The target is a putative quinol monooxygenase from Vitreimonas, or possibly one domain of it.

Target sequence: MVWEVLREPHPSKSAHSAAVCLVVRAEARNGAEERVGKLLREFAYQVRNDELGCDSYVVTRLMGADGHFAAHARFVDFTAFRAHGETEHLESLLDRLTPLLASPFSMEIYFEL

The binder is an 88-residue minibinder with this starting sequence: MKKKKVTLDIKHKAVYNKDGDLKGGKIRVNQSYSDPDARFNKKVVEAMLDEIEKMIDEIEELVEEELEEDSDEDIILELEKKLKVEVD

Computed backbone of the complex, before any changes:
């Protein structure tokens, strides 16, 4: 009976089943602001189009600070987040982006309530 | 000395209710590099993901132990791990 399954939707007893939210912050070196922005926009487009487990991937720039960016993403679960980490397009981004940053990017990972 | 290292400091905080349901969780990853040529590359990503998964499993085991105490209160747990990854 389908309704029996629906009566226990998504018990959040394990972090493995929770949706995963990722927040990344990056600061471009002086003079690399537009290139970092372009790389991040292209990457976000690729994640949204190629990764079935990605619900959203939004890149933002801090108001009043041309070189400060943040990415906000939601993956359906940890498996999807892990798959994101293993993509070739992420590997390519890390190689191209890292030399353009003023400091190491920051990363926070949240479980959706 | 020939090897470059990326060091990850991974902190996981989690809150579970008295019934063992996840109420919230946060993982923060801080990075440091032994060498300006060290890169946050695919090897580092894979190691980070493996360690994060282990930390999630470890916290859930601790939650099971805390549930045996028959408490009315939320279970709040924190783990911190330092992971050193050799990179080319």
């Amino acid at each position: 009976m389908v309704w029996e399954v629906l009566r226990e939707p998504h018990p959040s007893k394990s972090a493995h089943s929770a949706a995963v939210c990722l927040v990344v912050r990056a600061e471009a070196r002086n003079g690399a602001e537009e290139r970092v922005g372009k790389l991040l926009r292209e990457f976000a487009y690729q994640v949204r189009n190629d990764e079935l487990g990605c619900d959203s991937y939004v890149v933002t720039r801090l108001m009043g600070a041309d070189g400060h960016f943040a990415a906000h993403a939601r993956f359906v679960d940890f498996t999807a987040f892990r798959a994101h980490g293993e993509t070739e397009h992420l590997e390519s981004l890390l190689d191209r982006l890292t030399p353009l940053l003023a400091s190491p990017f920051s990363m926070e990972i949240y479980f959706e309530l | 000395m020939k090897k470059k290292k990326v060091t990850l400091d991974i902190k996981h905080k989690a809150v579970y209710n008295k019934d063992g349901d996840l109420k919230g969780g946060k993982i923060r990853v801080n990075q440091s590099y032994s060498d300006p040529d060290a890169r946050f590359n695919k090897k580092v990503v894979e190691a980070m993901l493996d360690e994060i998964e282990k930390m999630i499993d470890e916290i859930e085991e601790l939650v099971e132990e805390e549930l045996e105490e028959d408490s009315d209160e939320d279970i709040i747990l924190e783990l911190e791990k330092k992971l050193k990854v050799e990179v080319d």

The site includes a target strand from Ser106 to Phe111, a helical face bearing Phe78, Phe81, Arg82 and Gly85, and a stretch around Ala15 and His16. The binder lays its second strand alongside the target strand and its helix across the helical face.

All structures and outcomes here come from computation, not measurement. Each trial mutates the best design so far, initially the starting sequence, and is compared with it.

## Trial 1: Loop and helix

What does L22F/E53M do?

Result: It is predicted to weaken binding greatly. In the binder's loop, Phe22 touches more of the target but lacks Leu22's backbone hydrogen bond to target Ser12. In the helix, Met53 still rests against target His16 and Phe78 but cannot form Glu53's salt bridge with Arg82. The lost polar bonds may outweigh the added packing.

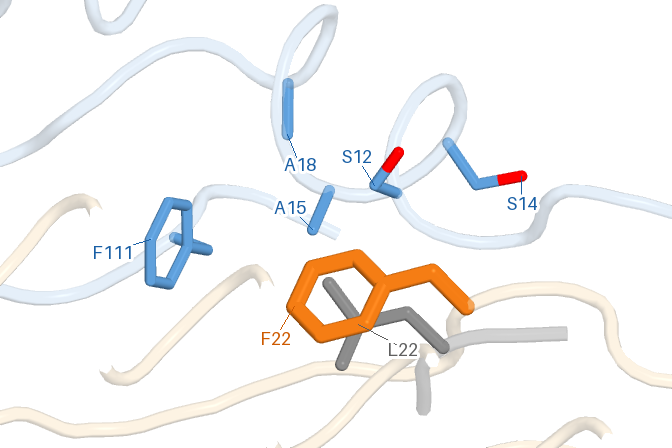
L22F near target Ser12, Ala15 and Phe111, with the old side chain gray, the new one orange and target residues blue. Dashes in these pictures mark polar contacts in a single prediction; the text counts only contacts that most of the models share.

## Trial 2: Positions 21, 49 and 57

How does D21L/L49I/D57E fare?

Result: Computed binding goes down. Binder Leu21 settles against target Pro11, Ser12 and Lys13. Ile49 reaches target Phe78 but gives up Gly85 and a backbone hydrogen bond to Arg82. Glu57 touches target His16 without Asp57's hydrogen bond, though binder Glu53 gains one there. These mixed changes single out no cause.

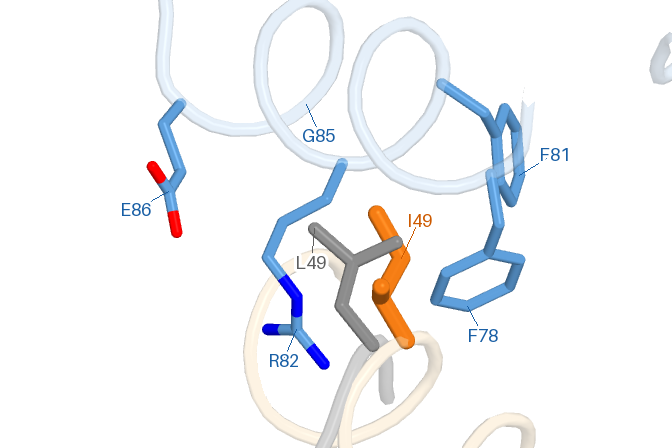
L49I beside target Phe78, Phe81, Arg82 and Gly85.

## Trial 3: Positions 12 and 60

What follows from H12R/E60D?

Result: The pair is expected to hurt badly. Binder His12 lies against target Phe111, and Glu60 hydrogen-bonds to target Ser14 and the Ala15 backbone. The shorter aspartate might fall short of those partners, but the mutant cannot be placed reliably on the target, so this is conjecture.

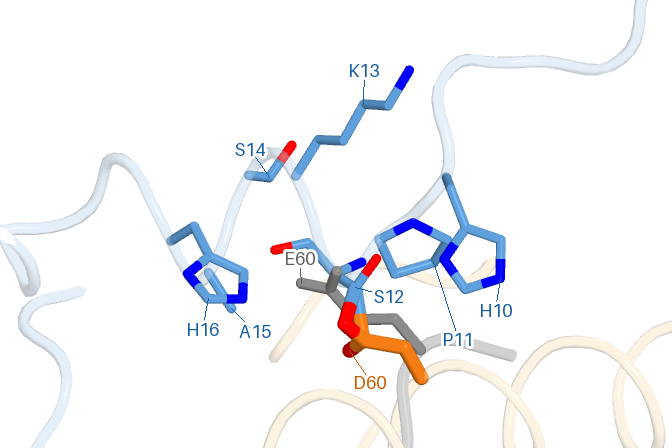
E60D near target Ser14, Ala15 and His16.

## Trial 4: Two aromatic rings

What is the effect of V29Y/I56W?

Result: It is predicted to be very damaging. Binder Tyr29 touches target Met107 and Ile109 but loses valine's backbone hydrogen bond to Met107. Trp56 trades target His16 and Phe78 for Ala15, and binder Ile27 loses its packing against target Ile109 and Phe111. The bulky rings may push the paired strands apart.

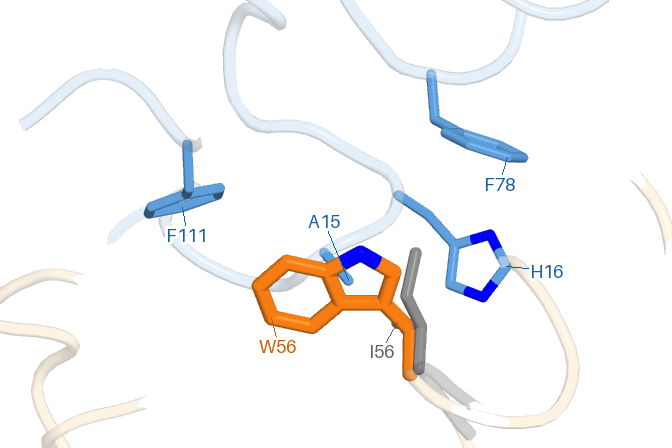
I56W among target Ala15, His16, Phe78 and Phe111.

## Trial 5: Loop, strand and helix

What happens with L22Y/R28E/L49F?

Result: The set is predicted to strengthen binding, and this becomes the best design so far. Binder Phe49 keeps leucine's packing on target Phe81, Arg82 and Gly85 and adds Phe78. Tyr22 leaves target Ser12 and Ala15 to lie against Phe111 and Leu113. Glu28 replaces a salt bridge to target Glu108 with a like-charge pairing. Better aromatic packing may outweigh that cost, but no mutation is tested alone.

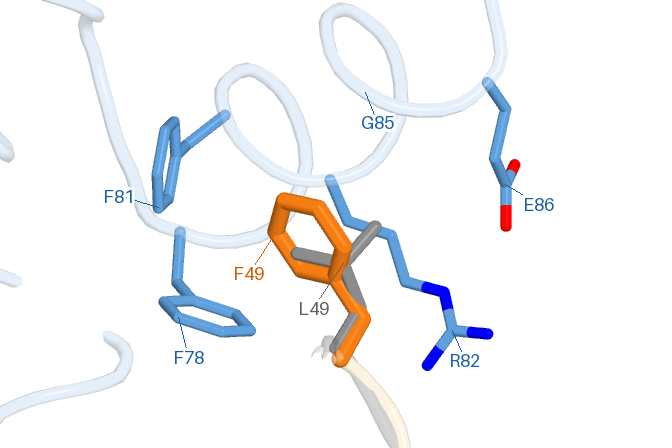
L49F beside target Phe78, Phe81, Arg82 and Gly85.

## Trial 6: Two aspartates

How does D21S/D57E compare?

Result: It is expected to hurt. Binder Asp21 touches target Lys13, and Asp57 hydrogen-bonds to target His16. Neither replacement holds a lasting contact. Serine drops a charge beside a lysine, while glutamate keeps the charge but may be too long for the bond.

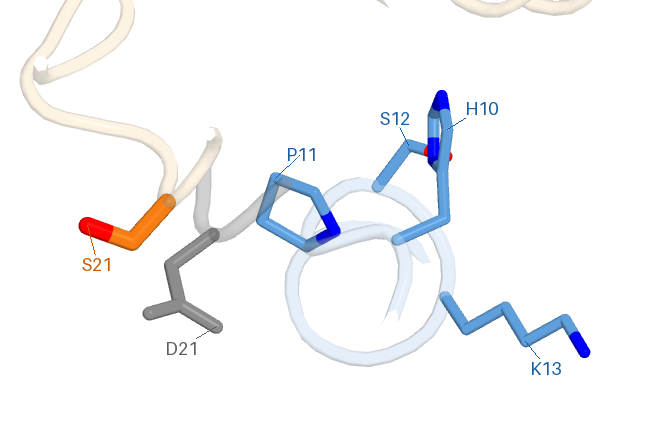
D21S near target Pro11, Ser12 and Lys13.

## Trial 7: Three longer side chains

What comes of G25M/V45F/D57E?

Result: Computed binding falls sharply. Binder Met25 reaches target Ala15 and Phe111, and Phe45 extends beyond target Gly85 to Leu90 and Leu94. Glu57 again loses the bond to target His16. The interface gains contacts overall, so they do not explain the decline, though crowding is possible.

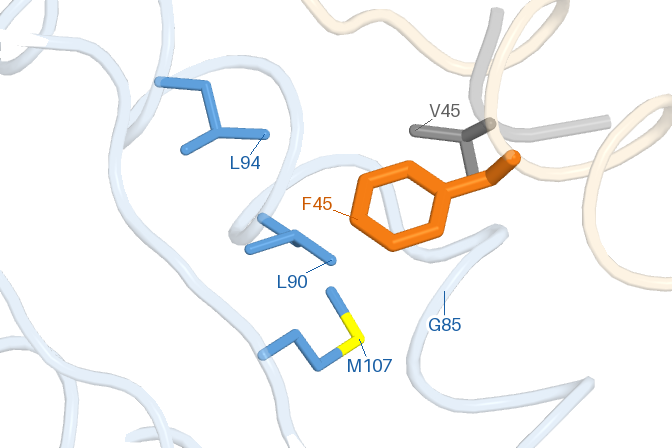
V45F near target Gly85, Leu90 and Leu94.

## Trial 8: Mid-helix

What does F49L/E53K change?

Result: It is predicted to weaken binding substantially. Binder Leu49 regains the backbone hydrogen bond to target Arg82 but no longer reaches Phe78. Lys53 also leaves Phe78 and cannot form Glu53's salt bridge with Arg82. This patch seems to prefer a broad ring with an acid nearby.

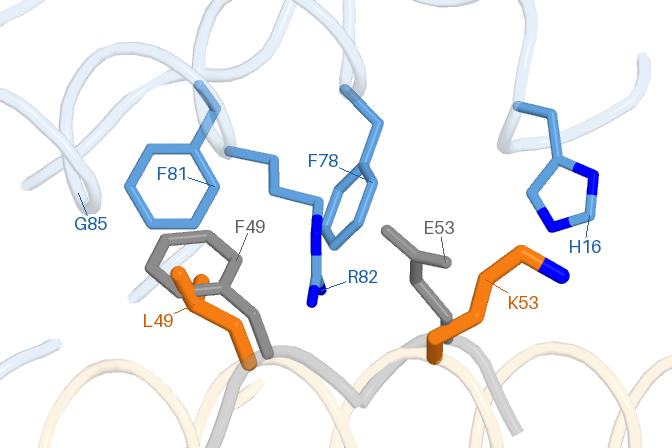
F49L/E53K near target His16, Phe78 and Arg82.

## Trial 9: Aliphatic side chains

Where does Y22L/K26I/F49L lead?

Result: The combination is predicted to be damaging. Binder Leu22 loses target Leu113, though it gains Ala15 and a backbone hydrogen bond to Lys13. Leu49 loses target Phe78, and Ile26 keeps Tyr110 but not Lys26's salt bridge to Glu108. This fits a benefit from the rings at 22 and 49, although the lysine change clouds the test.

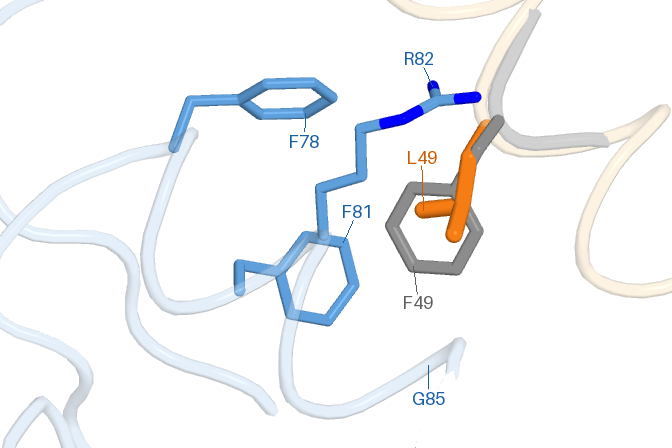
F49L beside target Phe78, Phe81, Arg82 and Gly85.

## Trial 10: Positions 46 and 48

What does E46K/M48I do?

Result: Computed binding drops steeply. Binder Glu46 only grazes target Arg82, and lysine there brings positive charges together. Binder Met48 rests against target Met107, a contact the shorter, branched isoleucine does not sustain. Either change could contribute.

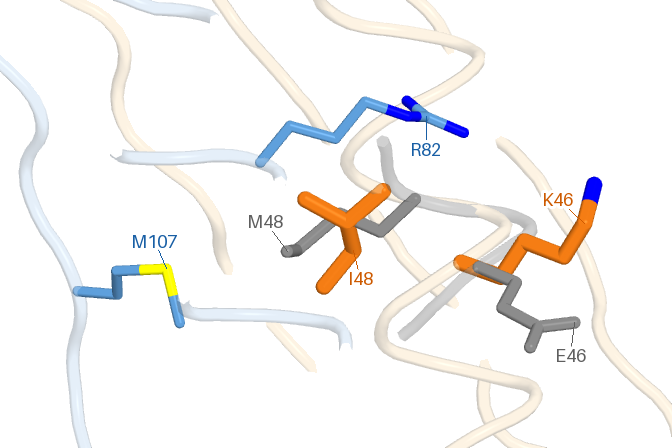
E46K/M48I near target Arg82 and Met107.

## Trial 11: Positions 39, 46 and 52

How does R39S/E46R/I52T fare?

Result: It is expected to hurt considerably. Binder Ser39 loses arginine's contact with target Thr98, and Arg46 puts a like charge near target Arg82. Thr52 only brushes target Phe78, whose ring probably suits the larger, nonpolar isoleucine better.

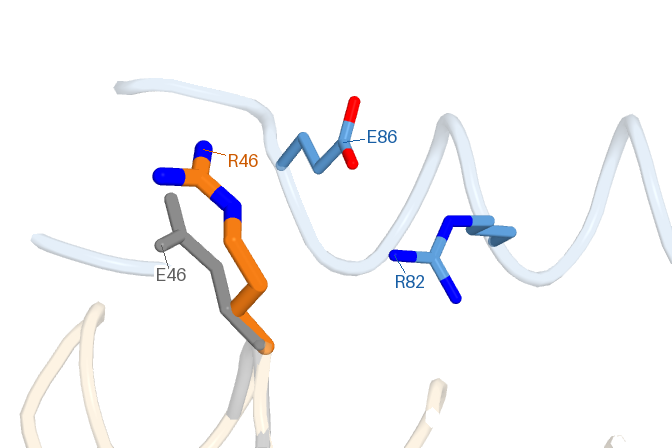
E46R near target Arg82 and Glu86.

## Trial 12: An isomer and a hydroxyl

What follows from I27L/F49Y?

Result: Binding is predicted to weaken greatly. Binder Leu27 keeps isoleucine's contacts with target Ile109 and Phe111. Tyr49 gains a hydrogen bond to the target Phe81 backbone but loses Phe78. The hydroxyl may pull the ring out of position, though leucine's lower preference for strands could also matter.

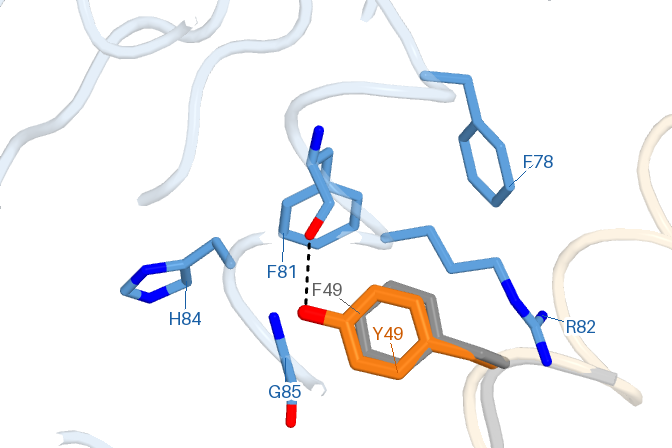
F49Y beside target Phe78, Phe81, Arg82 and Gly85.

## Trial 13: Two added acids

What is the effect of N17D/K84E?

Result: The pair is predicted to be advantageous and is carried forward into the best design so far. Neither binder position, 17 in a loop or 84 in the third strand, holds a contact with the target before or after. Binder Lys42 gains a hydrogen bond to the target Glu86 backbone, but local contacts do not explain how. An indirect effect on fold or charge is possible.

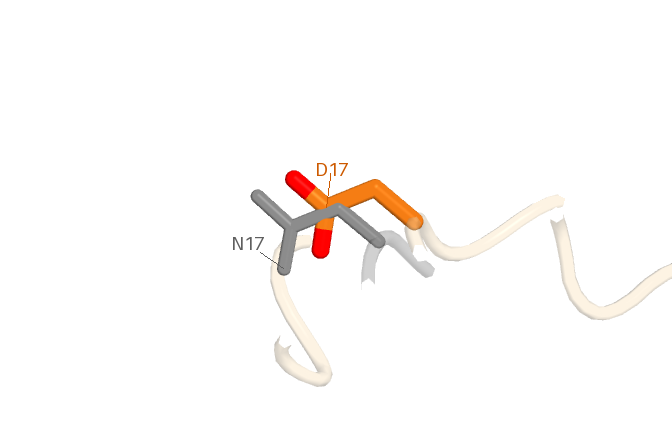
N17D, with no target residue close enough to be drawn.

## Trial 14: Positions 26 and 62

What happens with K26V/L62E?

Result: Computed binding goes down markedly. Binder Val26 touches target Glu108 and Tyr110 but lacks lysine's salt bridge, and binder Lys42 loses its bond to target Glu86. Position 62 makes no lasting target contact, but replacing a helix leucine with a charge could unsettle the binder's fold.

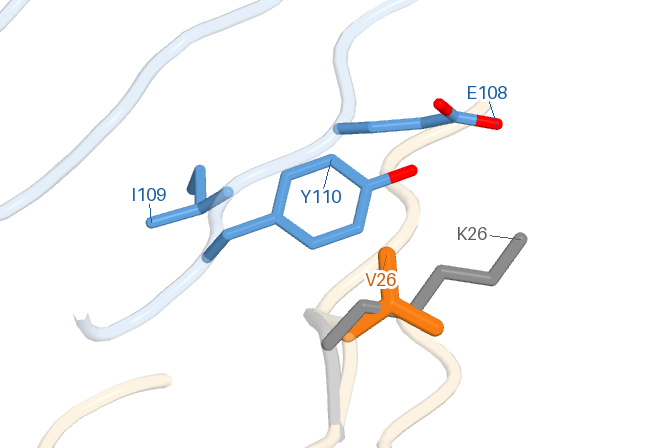
K26V beside target Glu108 and Tyr110.

## Trial 15: Three lysine changes

How does K23L/K26V/E46K compare?

Result: It is predicted to be tolerated, with little change, and is not carried forward. Binder position 23 still only skims target Leu113. Val26 again forfeits the salt bridge to target Glu108, Lys46 sits near target Arg82, and Lys42's hydrogen bond disappears. Unless Leu23 compensates, these costs look small, which points toward L62E in trial 14 and M48I in trial 10.

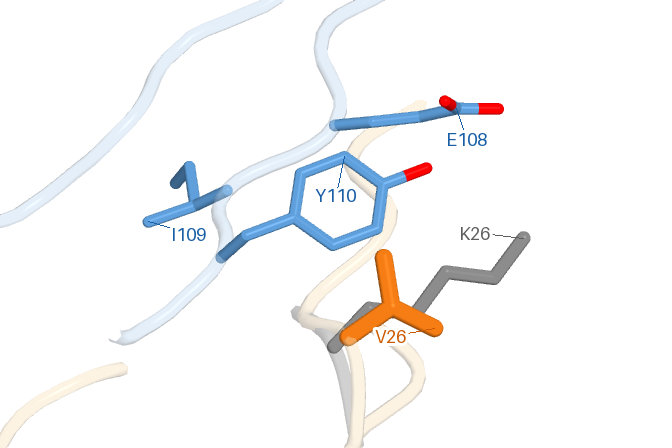
K26V next to target Glu108, Ile109 and Tyr110.

## Trial 16: Positions 29 and 57

What comes of V29Y/D57L?

Result: It is predicted to be highly damaging. Binder Leu57 touches target His16, where Asp57 by now has no lasting contact. Tyr29 meets target Met107 but, as in trial 4, loses the backbone hydrogen bond to it. Disturbed strand pairing is a plausible shared cause.

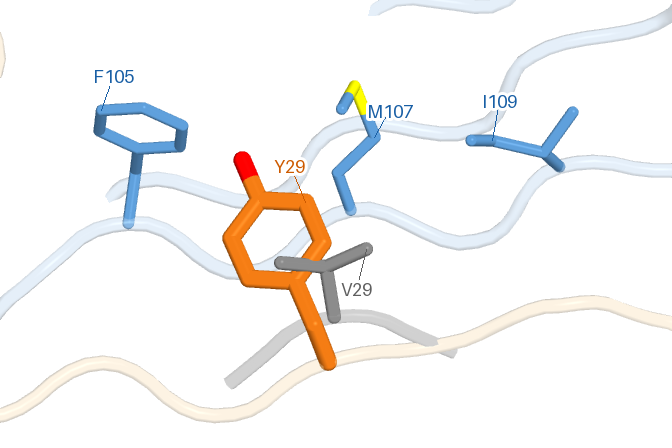
V29Y near target Phe105, Met107 and Ile109.

## Trial 17: Positions 27, 56 and 57

What does I27K/I56V/D57A do?

Result: The set is expected to hurt severely. Binder Ile27 pairs with target Ile109, and Ile56 rests against target Phe78 and Phe111. Adding a charge and trimming a side chain probably suit this nonpolar patch poorly, while Ala57 replaces a residue with no firm contact. The mutant's position is too uncertain to show new contacts.

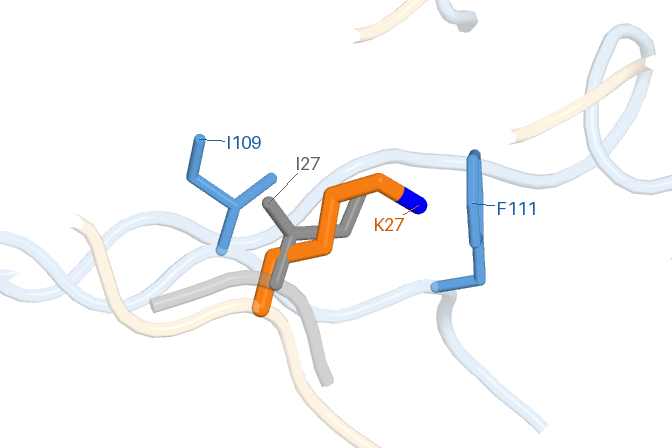
I27K near target Ile109 and Phe111.

## Trial 18: Positions 22, 31 and 81

Where does Y22L/Q31S/K81E lead?

Result: Computed binding declines. Binder Leu22 keeps target Phe111 but loses Leu113. Ser31 retains the hydrogen bond to the target Phe105 backbone, but not glutamine's packing on Pro104 and Phe105. Binder position 81 stays out of contact, and Lys42's hydrogen bond is lost. Reduced packing at both ends of the strand may be responsible.

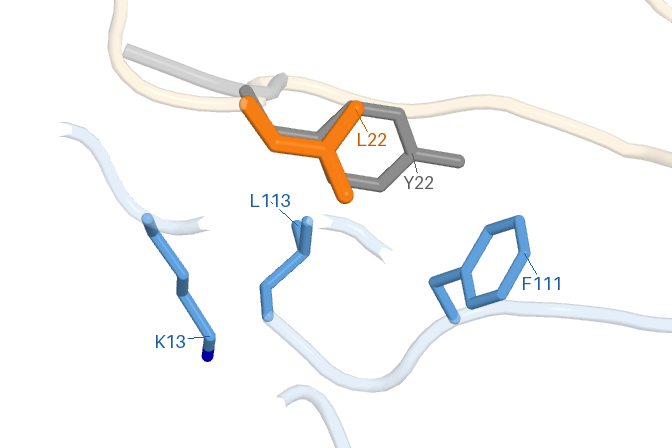
Y22L near target Lys13, Phe111 and Leu113.

## What the target wants

The best design overall comes from trial 13, carries N17D/L22Y/R28E/L49F/K84E, and is predicted to bind far more strongly than the start.

Final sequence: MKKKKVTLDIKHKAVYDKDGDYKGGKIEVNQSYSDPDARFNKKVVEAMFDEIEKMIDEIEELVEEELEEDSDEDIILELEKKLEVEVD

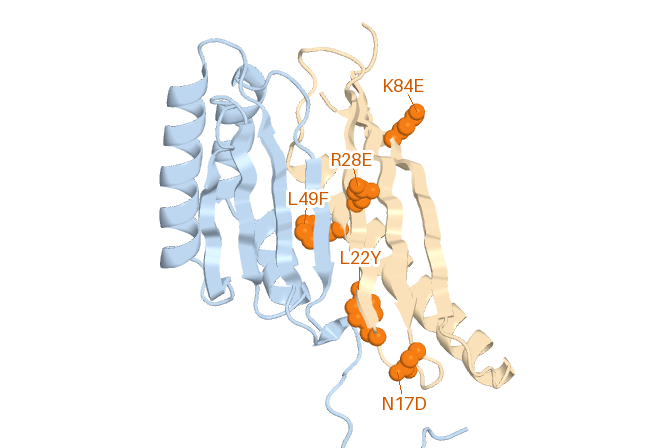
The final complex, with the target pale blue, the binder pale orange and side chains that differ from the start as orange spheres.

Since mutations always come in groups, preferences at single positions are inferences. Along the binder's strand, the predictions favor Ile27 and Val29, branched residues whose backbones pair with target Ile109 and Met107. At the ends, they favor Tyr22 against target Phe111 and Leu113, and Gln31 against Pro104 and Phe105.

On the binder's helix, they favor nonpolar side chains of fitting size: Phe49 spanning target Phe78 to Gly85, Ile52 and Ile56 on Phe78, Met48 on Met107, and compact Val45 over Gly85. Acids at binder positions 50 and 53 complement target Arg82, while the salt bridge from binder Lys26 appears dispensable.

The predictions argue against large rings at binder positions 29, 45 and 56, a hydroxyl on the ring at 49, loss of the acid at 53, and charges at 27 or 62. Added contacts alone are no sign of stronger predicted binding.